# Antibody changes against a HemS/ChuX protein

The target is a haemin-degrading HemS/ChuX domain-containing protein from Enterobacteriaceae.

Target sequence (residues written without a prefix): MTDVHQFFGLLRKYQLSRQQAFRLVSDDLACRVDRHALPSLLETVRGEGNEIMIFVGNRGCVQIFTGALEKLAPMRGWLNIFNTTFTLHLREESVDEVWVTRKPTSDGHVTSVELFAKDGTQIAQLYGQRSGAPSRRNGASSRPPDP

Starting antibody Fv (heavy chain H: and light chain L:, each numbered sequentially): VH: EVQLVESGGGLIQPGGSLRLSCAASGLIHPFAGMSWVRQAPGKGLEWVSVIYGTTYIYYADSVKGRFTISRDNSKNTLYLQMNSLRAEDTAVYYCARSRNGIMSWGQGTLVTVSS VL: DIQMTQSPSSLSASVGDRVTITCQASQDISNRLNWYQQKPGKAPKLLIYDASTLHTGVPSRFSGSGSGTDFTFTISSLQPEDIATYYCQQHYSTPFTFGQGTRLEIK

Folding the sequences together gives this model.
């Protein structure tokens, strides 16, 4: 059985980073994509109007955005999200790895995009909304992952 | 394994136009880029272009303004429109699937630009 | 643009020899370097990606190392079927440039 509980169990059992674990699971559960594909991935999410959650944080806090992306503006090495009540400035050079994951749930699947810096620091997580549709597309997650 | 088959190569005069096609079969990862790479006879590999989705496109300086990459996801096909062709464009053109570099290559199609 | 300089441009070696090819980037490209093998009349094929990761199905005599600007590709014991031209390519930033190639021959 390959599911989210098995994934977190693997991390604890072998003391693995998230990226190390992503490399061990099957490609349909976690797949590394070209970081240069990230603008195209986000533009697809914006164009389709999908509601997503974006998690940005550190050991001390997490800021969470929920909504559809309004304006996506690449600007000289920065990929910017400009919403009415939310602004995110992502320095493209800082993104080392982009992982697309599909996490089975009782209701179907949660798709996430996870961004990592070169040192393994997680820069951000994007989740699609979880709603009655087992075949969610990239960036579309209905709820955050279990901690 | 993805199979990539190029077509549309041939002989053309300088200043002419040609469109290359690349049909993909098998599994294509939805976030993979698609690329063109060329090789002049007896020479090394030269990266030409990559497309992510349908709108995020990058070109080598040597072809900017003359070549246009595009893809039709419904036909699983990649295109390269080559205009204002020059003798220096003579090469075998490879279609490639890109995910963190080139993961797989087609067999190539020869374009010869000669008067 | 990031320039990729391969050395040597050609190389002759005997079956069983250890073969080393280097690739130098004009700026830091992290580990975003791939190695390709191209046999005469054939399309290139991927051997090693991200400097040191062996692609599926590639024999273990092939290896790569390096990070930043200096990269090394090694064949631990040359086999007759390894006659080819070898290319490095950076995939750190567009244009995704190739080295000029190293032609490997048997003595």
């Amino acid at each position: 059985m390959t599911d989210v509980h098995q994934f977190f169990g693997l991390l604890r059992k072998y003391q693995l980073s998230r990226q190390q674990a992503f490399r061990l699971v099957s490609d349909d559960l976690a797949c590394r994509v070209d970081r240069h594909a990230l603008p195209s991935l986000l533009e697809t999410v914006r164009g389709e109007g999908n509601e997503i959650m974006i998690f940005v944080g550190n050991r001390g806090c997490v800021q969470i955005f929920t909504g559809a992306l309004e304006k996506l503006a690449p600007m000289r090495g920065w990929l910017n999200i400009f919403n009415t009540t939310f602004t995110l400035h992502l320095r493209e050079e800082s993104v080392d790895e982009v992982w697309v994951t599909r996490k089975p749930t009782s209701d179907g699947h949660v798709t996430s995009v996870e961004l990592f810096a070169k040192d393994g620091t997680q820069i951000a997580q994007l989740y699609g909304q979880r709603s009655g549709a087992p075949s969610r597309r990239n960036g579309a997650s209905s709820r955050p992952p279990d901690p | 394994e993805v199979q990539l088959v190029e077509s549309g190569g041939g002989l053309i005069q300088p200043g002419g136009s040609l469109r290359l096609s690349c049909a993909a079969s098998g599994l294509i990862h939805p976030f993979a880029g698609m690329s063109w790479v060329r090789q002049a006879p007896g020479k090394g590999l030269e990266w030409v272009s990559v497309i992510y989705g349908t709108t995020y496109i990058y070109y080598a300086d040597s072809v900017k303004g003359r070549f246009t990459i595009s893809r039709d996801n419904s036909k699983n096909t990649l295109y390269l429109q080559m205009n204002s062709l020059r003798a220096e464009d003579t090469a075998v053109y490879y279609c490639a699937r890109s995910r963190n570099g080139i993961m797989s290559w087609g067999q190539g199609t020869l374009v010869t630009v000669s008067s | 643009d990031i320039q990729m300089t391969q050395s040597p441009s050609s190389l002759s070696a005997s079956v069983g020899d250890r073969v080393t090819i280097t690739c130098q980037a004009s700026q830091d490209i992290s580990n975003r370097l791939n190695w390709y093998q191209q046999k005469p009349g054939k399309a290139p094929k991927l051997l090693i990606y991200d400097a040191s990761t062996l692609h599926t199905g590639v024999p273990s005599r092939f290896s790569g190392s390096g990070s930043g600007t200096d990269f090394t590709f090694t064949i631990s014991s040359l086999q007759p079927e390894d006659i080819a031209t070898y290319y490095c390519q950076q995939h750190y930033s567009t244009p995704f440039t190739f080295g000029q190639g190293t032609r490997l021959e048997i003595k």

Every structure and binding effect described here is a computational prediction, not a measurement.

## The heavy-chain loops and the target helix

Q: Is it worth making H:p.Thr55Lys, H:p.Ile102Arg and L:p.Pro95Leu?

A: Not for binding; little difference is expected, and the starting design remains the incumbent. In CDR-H2, H:Thr55 has no steady contact, whereas lysine forms a salt bridge with target Glu43. The other changed positions stay out of contact. Losing the H:Gly53 backbone hydrogen bond to Ser40 and some packing elsewhere may offset the bridge.

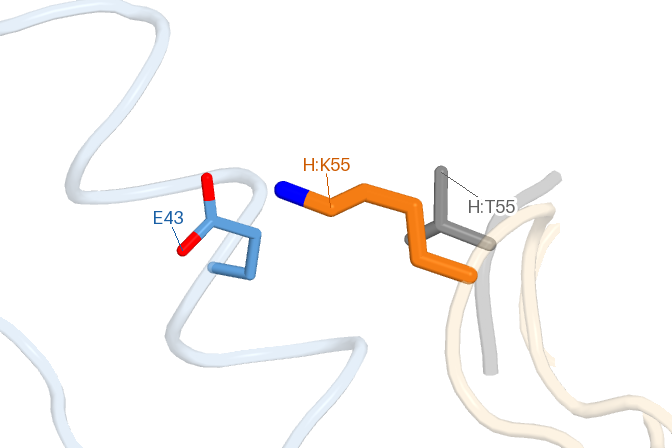
H:p.Thr55Lys beside Glu43, with the old side chain gray, the new one orange and target residues blue. Only one of the repeated predictions is pictured each time, with dashes for its possible hydrogen bonds; the text counts only contacts that most of the models share.

Q: Is the interaction likely to be reinforced by H:p.Phe31Leu, H:p.Asn100Asp and L:p.Asp50Gly?

A: No, it is predicted to weaken. In CDR-H1, H:Phe31 rests against target Val33, Leu41 and Val100; leucine keeps only Leu41. H:Asp100 gains a salt bridge to Arg32, but L:Gly50 gives one up, so the charge pairing merely moves. The H:Gly53 bond to Ser40 also disappears.

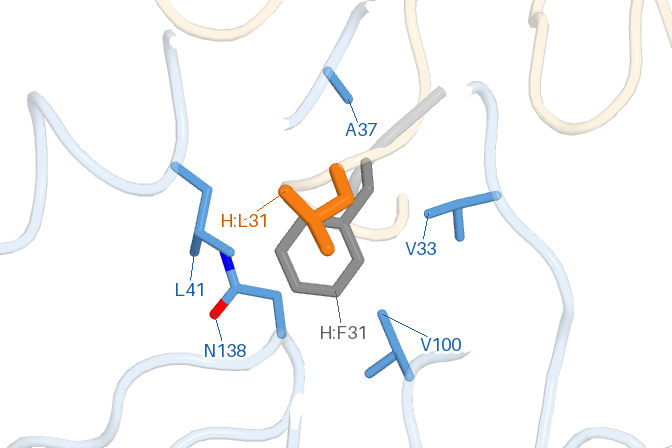
H:p.Phe31Leu with target Val33, Ala37, Leu41 and Val100.

Q: Do H:p.Tyr52Arg, H:p.Tyr58Phe and L:p.Asp50Asn cost anything in binding?

A: Yes, a large loss is predicted, and no reliable pose emerges. In the incumbent, H:Tyr52 lies against target Asp34, His36 and Ala37 and hydrogen-bonds to Asp34, while H:Tyr58 only grazes His36. Removing the H:Tyr52 ring and the charge that pairs L:Asp50 with Arg32 could both hurt.

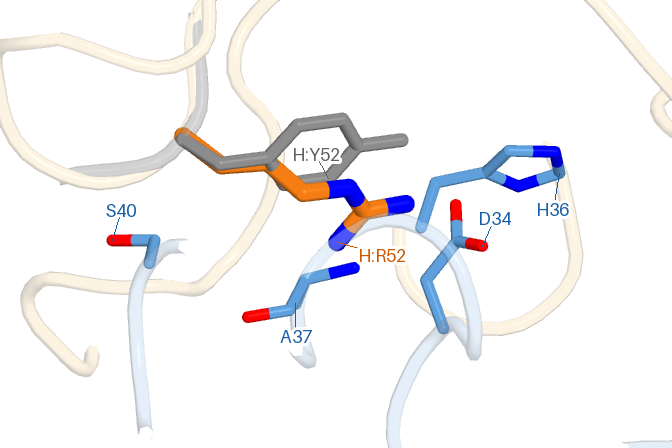
H:p.Tyr52Arg laid onto the earlier pose, with target Asp34, His36, Ala37 and Ser40.

## The CDR3 loops and the target's Cys31–His36 stretch

Q: Would H:p.Tyr56Phe, H:p.Arg99Ser and L:p.Phe96Leu be worthwhile?

A: Probably not; binding is predicted to fall sharply. The pose shifts, and H:Phe56 touches only Ser40, where tyrosine also covers Pro39 and Glu43. H:Ser99 lacks arginine's hydrogen bond to the Arg32 backbone. L:Leu96 and H:Tyr52 both lose their packing on His36, suggesting that this histidine benefits from aromatic neighbours.

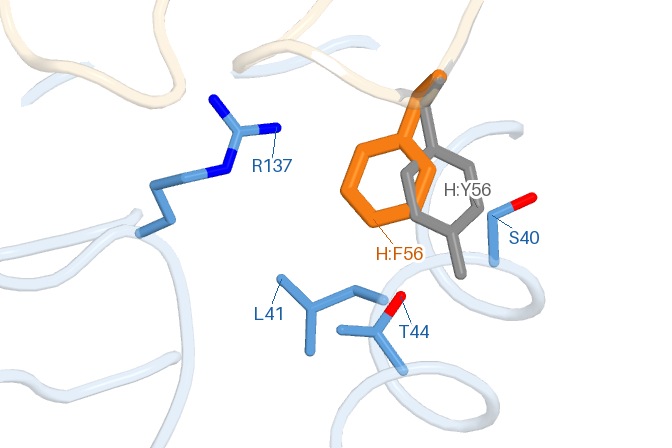
H:p.Tyr56Phe with target Ser40, Leu41 and Thr44, the old binder laid onto the new pose.

Q: Are H:p.Tyr56Phe, H:p.Arg99Lys and L:p.Tyr92Gln likely to strengthen the interaction?

A: No, they likely undermine it. H:Phe56 keeps tyrosine's packing here, which points toward the other changes. H:Lys99 trades contacts with Cys31 and the Arg32 backbone for a main-chain bond to Asp34. L:Gln92 retains the backbone bond to Arg35, but loses tyrosine's packing there and the bond to His36.

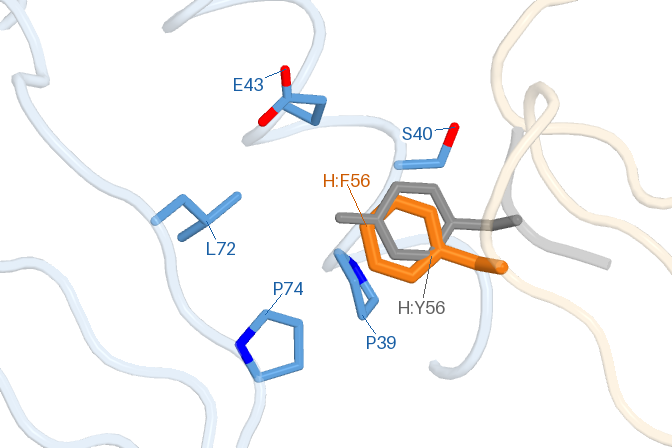
H:p.Tyr56Phe with target Pro39, Ser40 and Glu43.

Q: Is there a binding penalty for H:p.Arg99Asn, L:p.Ser30Gln and L:p.Tyr92Arg?

A: Yes, a heavy one is predicted, with no trustworthy pose. L:Ser30 has little contact to lose. Asparagine may be too short to reach the Arg32 backbone as H:Arg99 does, and L:Arg92 would put positive charge where tyrosine leans on target Arg35.

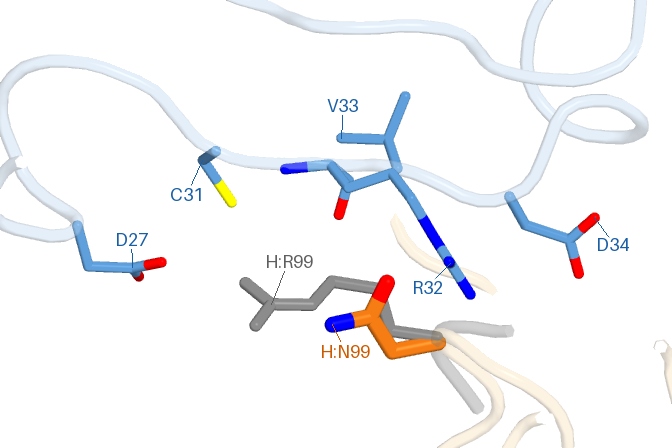
H:p.Arg99Asn laid onto the earlier pose, with target Cys31, Arg32, Val33 and Asp34.

Q: Is it worth trying L:p.Ser30Arg, L:p.Asp50Gly and L:p.Ser93Pro?

A: Probably not; predicted binding drops steeply, and the complex cannot be placed with confidence. Glycine removes the salt bridge to target Arg32. Arginine adds positive charge near Lys118 as well as Asp96, and proline could distort CDR-L3 beside His36. Their separate effects are unknown.

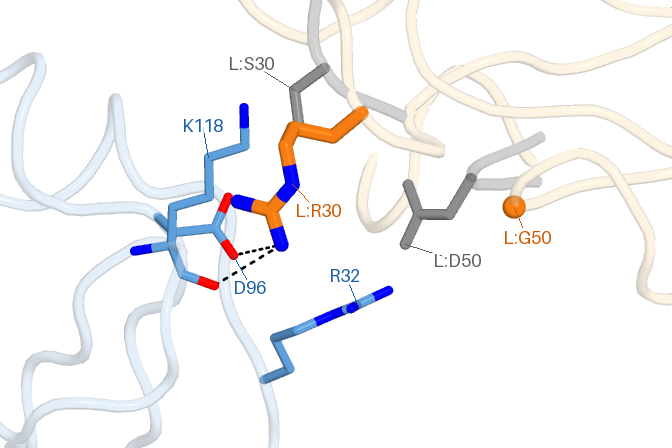
L:p.Ser30Arg and L:p.Asp50Gly with target Arg32, Asp96 and Lys118.

## Packing around target Val33 and Ser40

Q: Are H:p.Phe31Ser, H:p.Thr55Lys and H:p.Asn100Leu likely to reinforce the interaction?

A: Yes, stronger binding is predicted, and all three enter the new incumbent. H:Ser31 sits against Ser40 and Leu41, giving up Val33 and Val100. H:Leu100 packs against Arg32 and Val33, which asparagine only brushes, so hydrophobic cover of Val33 seems to pass to CDR-H3. H:Lys55 again pairs with Glu43, this time without loss of the H:Gly53 bond. No single change can claim the gain.

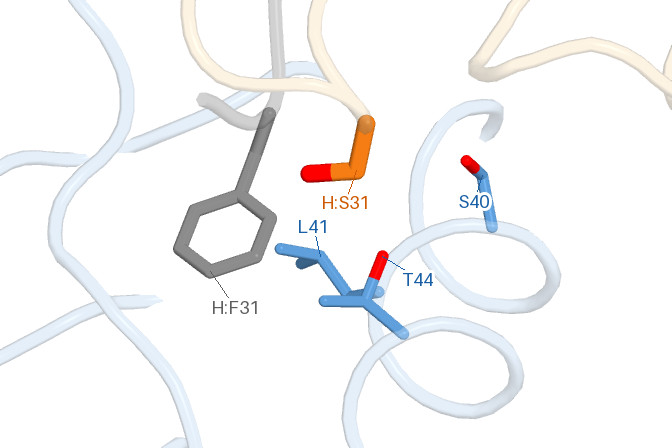
H:p.Phe31Ser with target Ser40, Leu41 and Thr44, the old binder laid onto the new pose.

Q: Do H:p.Tyr52Phe, H:p.Leu100Ile and L:p.Arg32Lys cost any binding?

A: No, predicted binding roughly holds, and the incumbent stays. H:Phe52 loses the hydrogen bond to Asp34 but keeps its packing, suggesting that the ring matters more than the hydroxyl. L:Lys32 preserves arginine's salt bridge to Asp96. H:Ile100 loses Val33 and the H:Lys55 bridge lapses, while L:Ser30 gains a hydrogen bond to Asp96.

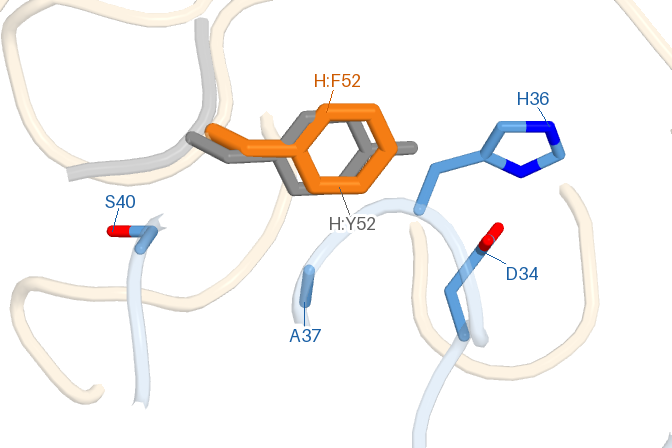
H:p.Tyr52Phe with target Asp34, His36, Ala37 and Ser40.

Q: Is anything gained from H:p.Pro30Ala, H:p.Arg97Lys and H:p.Met103Val?

A: Not for binding; about the same is expected, so none is kept. H:Ala30 makes a backbone hydrogen bond to Ser40, which proline scarcely reaches, but H:Arg99 loses a main-chain bond to Asp34. The two changed CDR-H3 positions have no lasting target contact before or after.

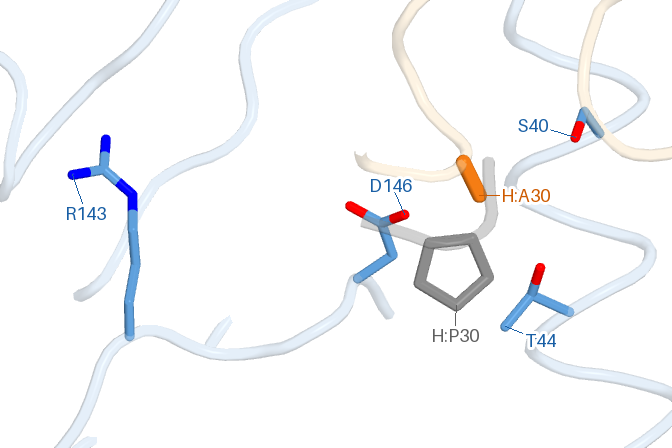
H:p.Pro30Ala with target Ser40 and Thr44.

Q: Would H:p.Ser31Phe, H:p.Leu100Asn and L:p.Arg32Tyr likely strengthen the interaction?

A: No, weaker binding is predicted. The heavy-chain changes restore the starting residues: H:Phe31 regains Val33, while H:Asn100 replaces leucine's packing with a bond to the Arg32 backbone. L:Tyr32 still bonds to the Asp96 backbone but cannot form a salt bridge. The pose shifts, and either the reversions or the lost charge could be responsible.

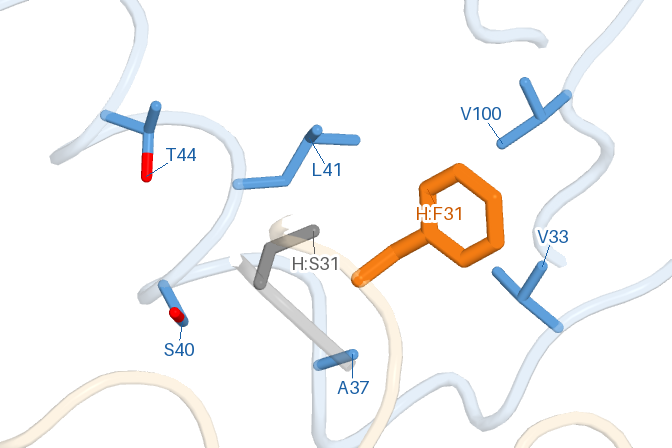
H:p.Ser31Phe with target Val33, Ser40, Leu41 and Val100.

## The surroundings of target His36 and Asp96

Q: Do H:p.Tyr52His, H:p.Tyr56Asn and L:p.Thr94Gln carry a binding cost?

A: Yes, a large one is predicted. H:His52 keeps His36 and Ala37 but loses Asp34. H:Asn56 bonds to the His36 backbone instead of covering Pro39, Ser40 and Pro74. L:Gln94 packs on His36, yet the pose moves and the Glu43 bridge breaks. Smaller polar side chains seem poor substitutes for these tyrosines.

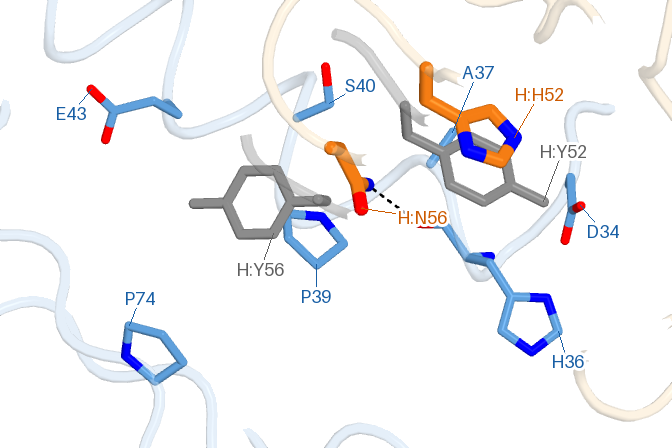
H:p.Tyr52His and H:p.Tyr56Asn with target Asp34, His36, Ala37, Pro39, Ser40 and Pro74.

Q: Are H:p.Tyr56Phe, H:p.Arg99Tyr and L:p.Thr94Arg worth making?

A: Probably, yes. A gain in binding is predicted, and all three join the incumbent. H:Phe56 covers Pro39, Ser40 and Glu43. H:Tyr99 keeps arginine's Val33 packing and Arg32 backbone bond, though not its Cys31 and Asp34 contacts. L:Arg94 hydrogen-bonds to His36, which threonine hardly reaches, and the L:His91 backbone bonds there too. This may outweigh H:Tyr52 losing Asp34 and H:Leu100 losing Val33, although no change is tested alone.

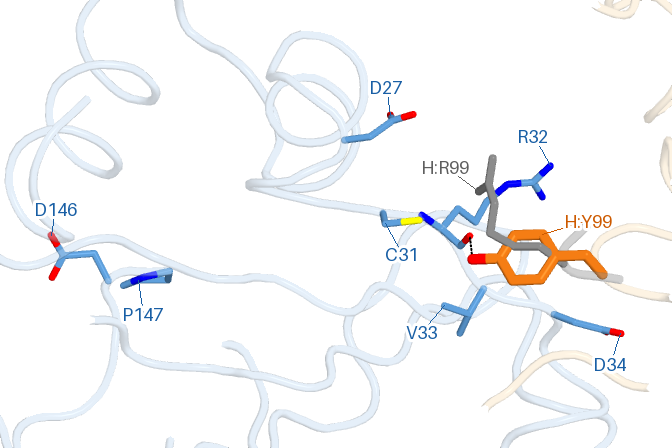
H:p.Arg99Tyr with target Cys31, Arg32, Val33 and Asp34.

Q: Is the interaction likely to be reinforced by H:p.His29Ser, L:p.Arg32Tyr and L:p.Phe96Ser?

A: No, it is likely undermined severely. Neither residue at H:29 holds a target contact. L:Tyr32 removes a positive charge near target Arg32 and Arg35, but replaces the Asp96 salt bridge with a hydrogen bond and packing. L:Ser96 leaves His36 without phenylalanine's support. Both light-chain losses plausibly contribute.

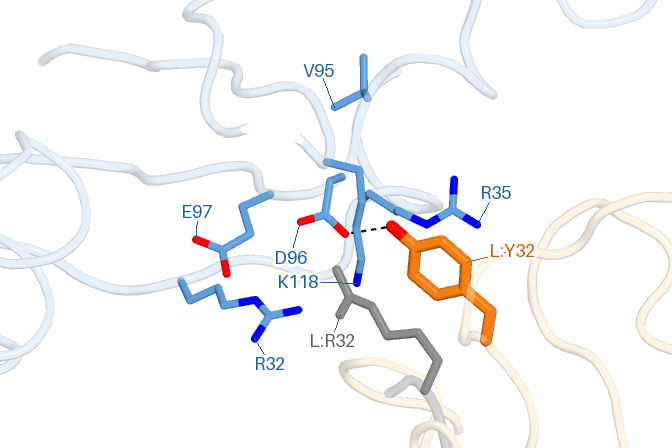
L:p.Arg32Tyr with target Arg32, Arg35, Asp96 and Glu97.

Q: Do H:p.Gly53Ser, L:p.Ser30Asp and L:p.Phe96Trp cost anything in binding?

A: Yes, the predicted loss is large. H:Ser53 lacks glycine's backbone bond to Ser40, perhaps because a side chain crowds the helix. L:Asp30 gains a salt bridge to Lys118 but sits near the like-charged Asp96. The bulkier L:Trp96 still packs on His36, yet the pose shifts and L:Tyr92 loses its bond to that histidine.

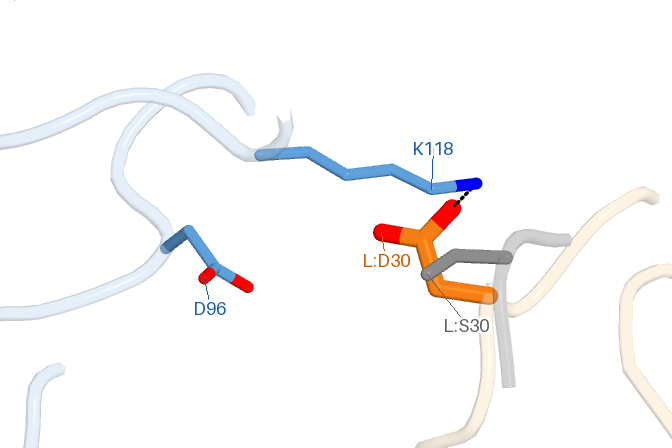
L:p.Ser30Asp with target Asp96 and Lys118.

## What the target wants from a binder

The best design carries H:p.Phe31Ser, H:p.Thr55Lys, H:p.Tyr56Phe, H:p.Arg99Tyr, H:p.Asn100Leu and L:p.Thr94Arg. It is predicted to bind far better than the start, with a confidently modelled interface.

Final sequence: VH: EVQLVESGGGLIQPGGSLRLSCAASGLIHPSAGMSWVRQAPGKGLEWVSVIYGTKFIYYADSVKGRFTISRDNSKNTLYLQMNSLRAEDTAVYYCARSYLGIMSWGQGTLVTVSS VL: DIQMTQSPSSLSASVGDRVTITCQASQDISNRLNWYQQKPGKAPKLLIYDASTLHTGVPSRFSGSGSGTDFTFTISSLQPEDIATYYCQQHYSRPFTFGQGTRLEIK

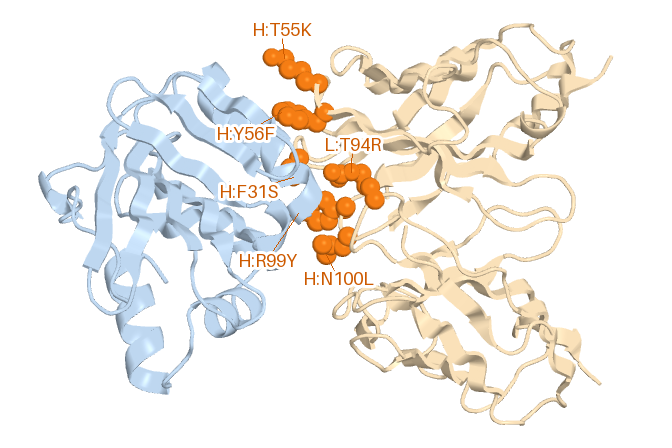
The whole final complex, with the target pale blue, the binder pale orange and changed side chains as orange spheres.

The predictions favor enclosing target His36 with aromatic rings at H:52 and L:96, backbone bonds from L:His91 and L:Tyr92, and a long hydrogen-bond donor at L:94. Along the helix, they favor glycine at H:53 against Ser40, an aromatic at H:56 over Pro39, and lysine at H:55 near Glu43. Beside Arg32 and Val33, they favor tyrosine at H:99 and a branched hydrophobic residue at H:100, accompanied by serine at H:31.

The modelled light chain also matches the target's charges: a cation at L:32 meets Asp96, L:Asp50 meets Arg32, and L:Asp28 meets Lys118.

Although changes always come in groups, the predictions argue against neutralizing L:32 or L:50, replacing the CDR-H2 rings with polar side chains, shortening H:99, or altering H:Gly53, L:Tyr92 or L:Phe96. A new salt bridge is not expected to help much if established contacts are lost along the way.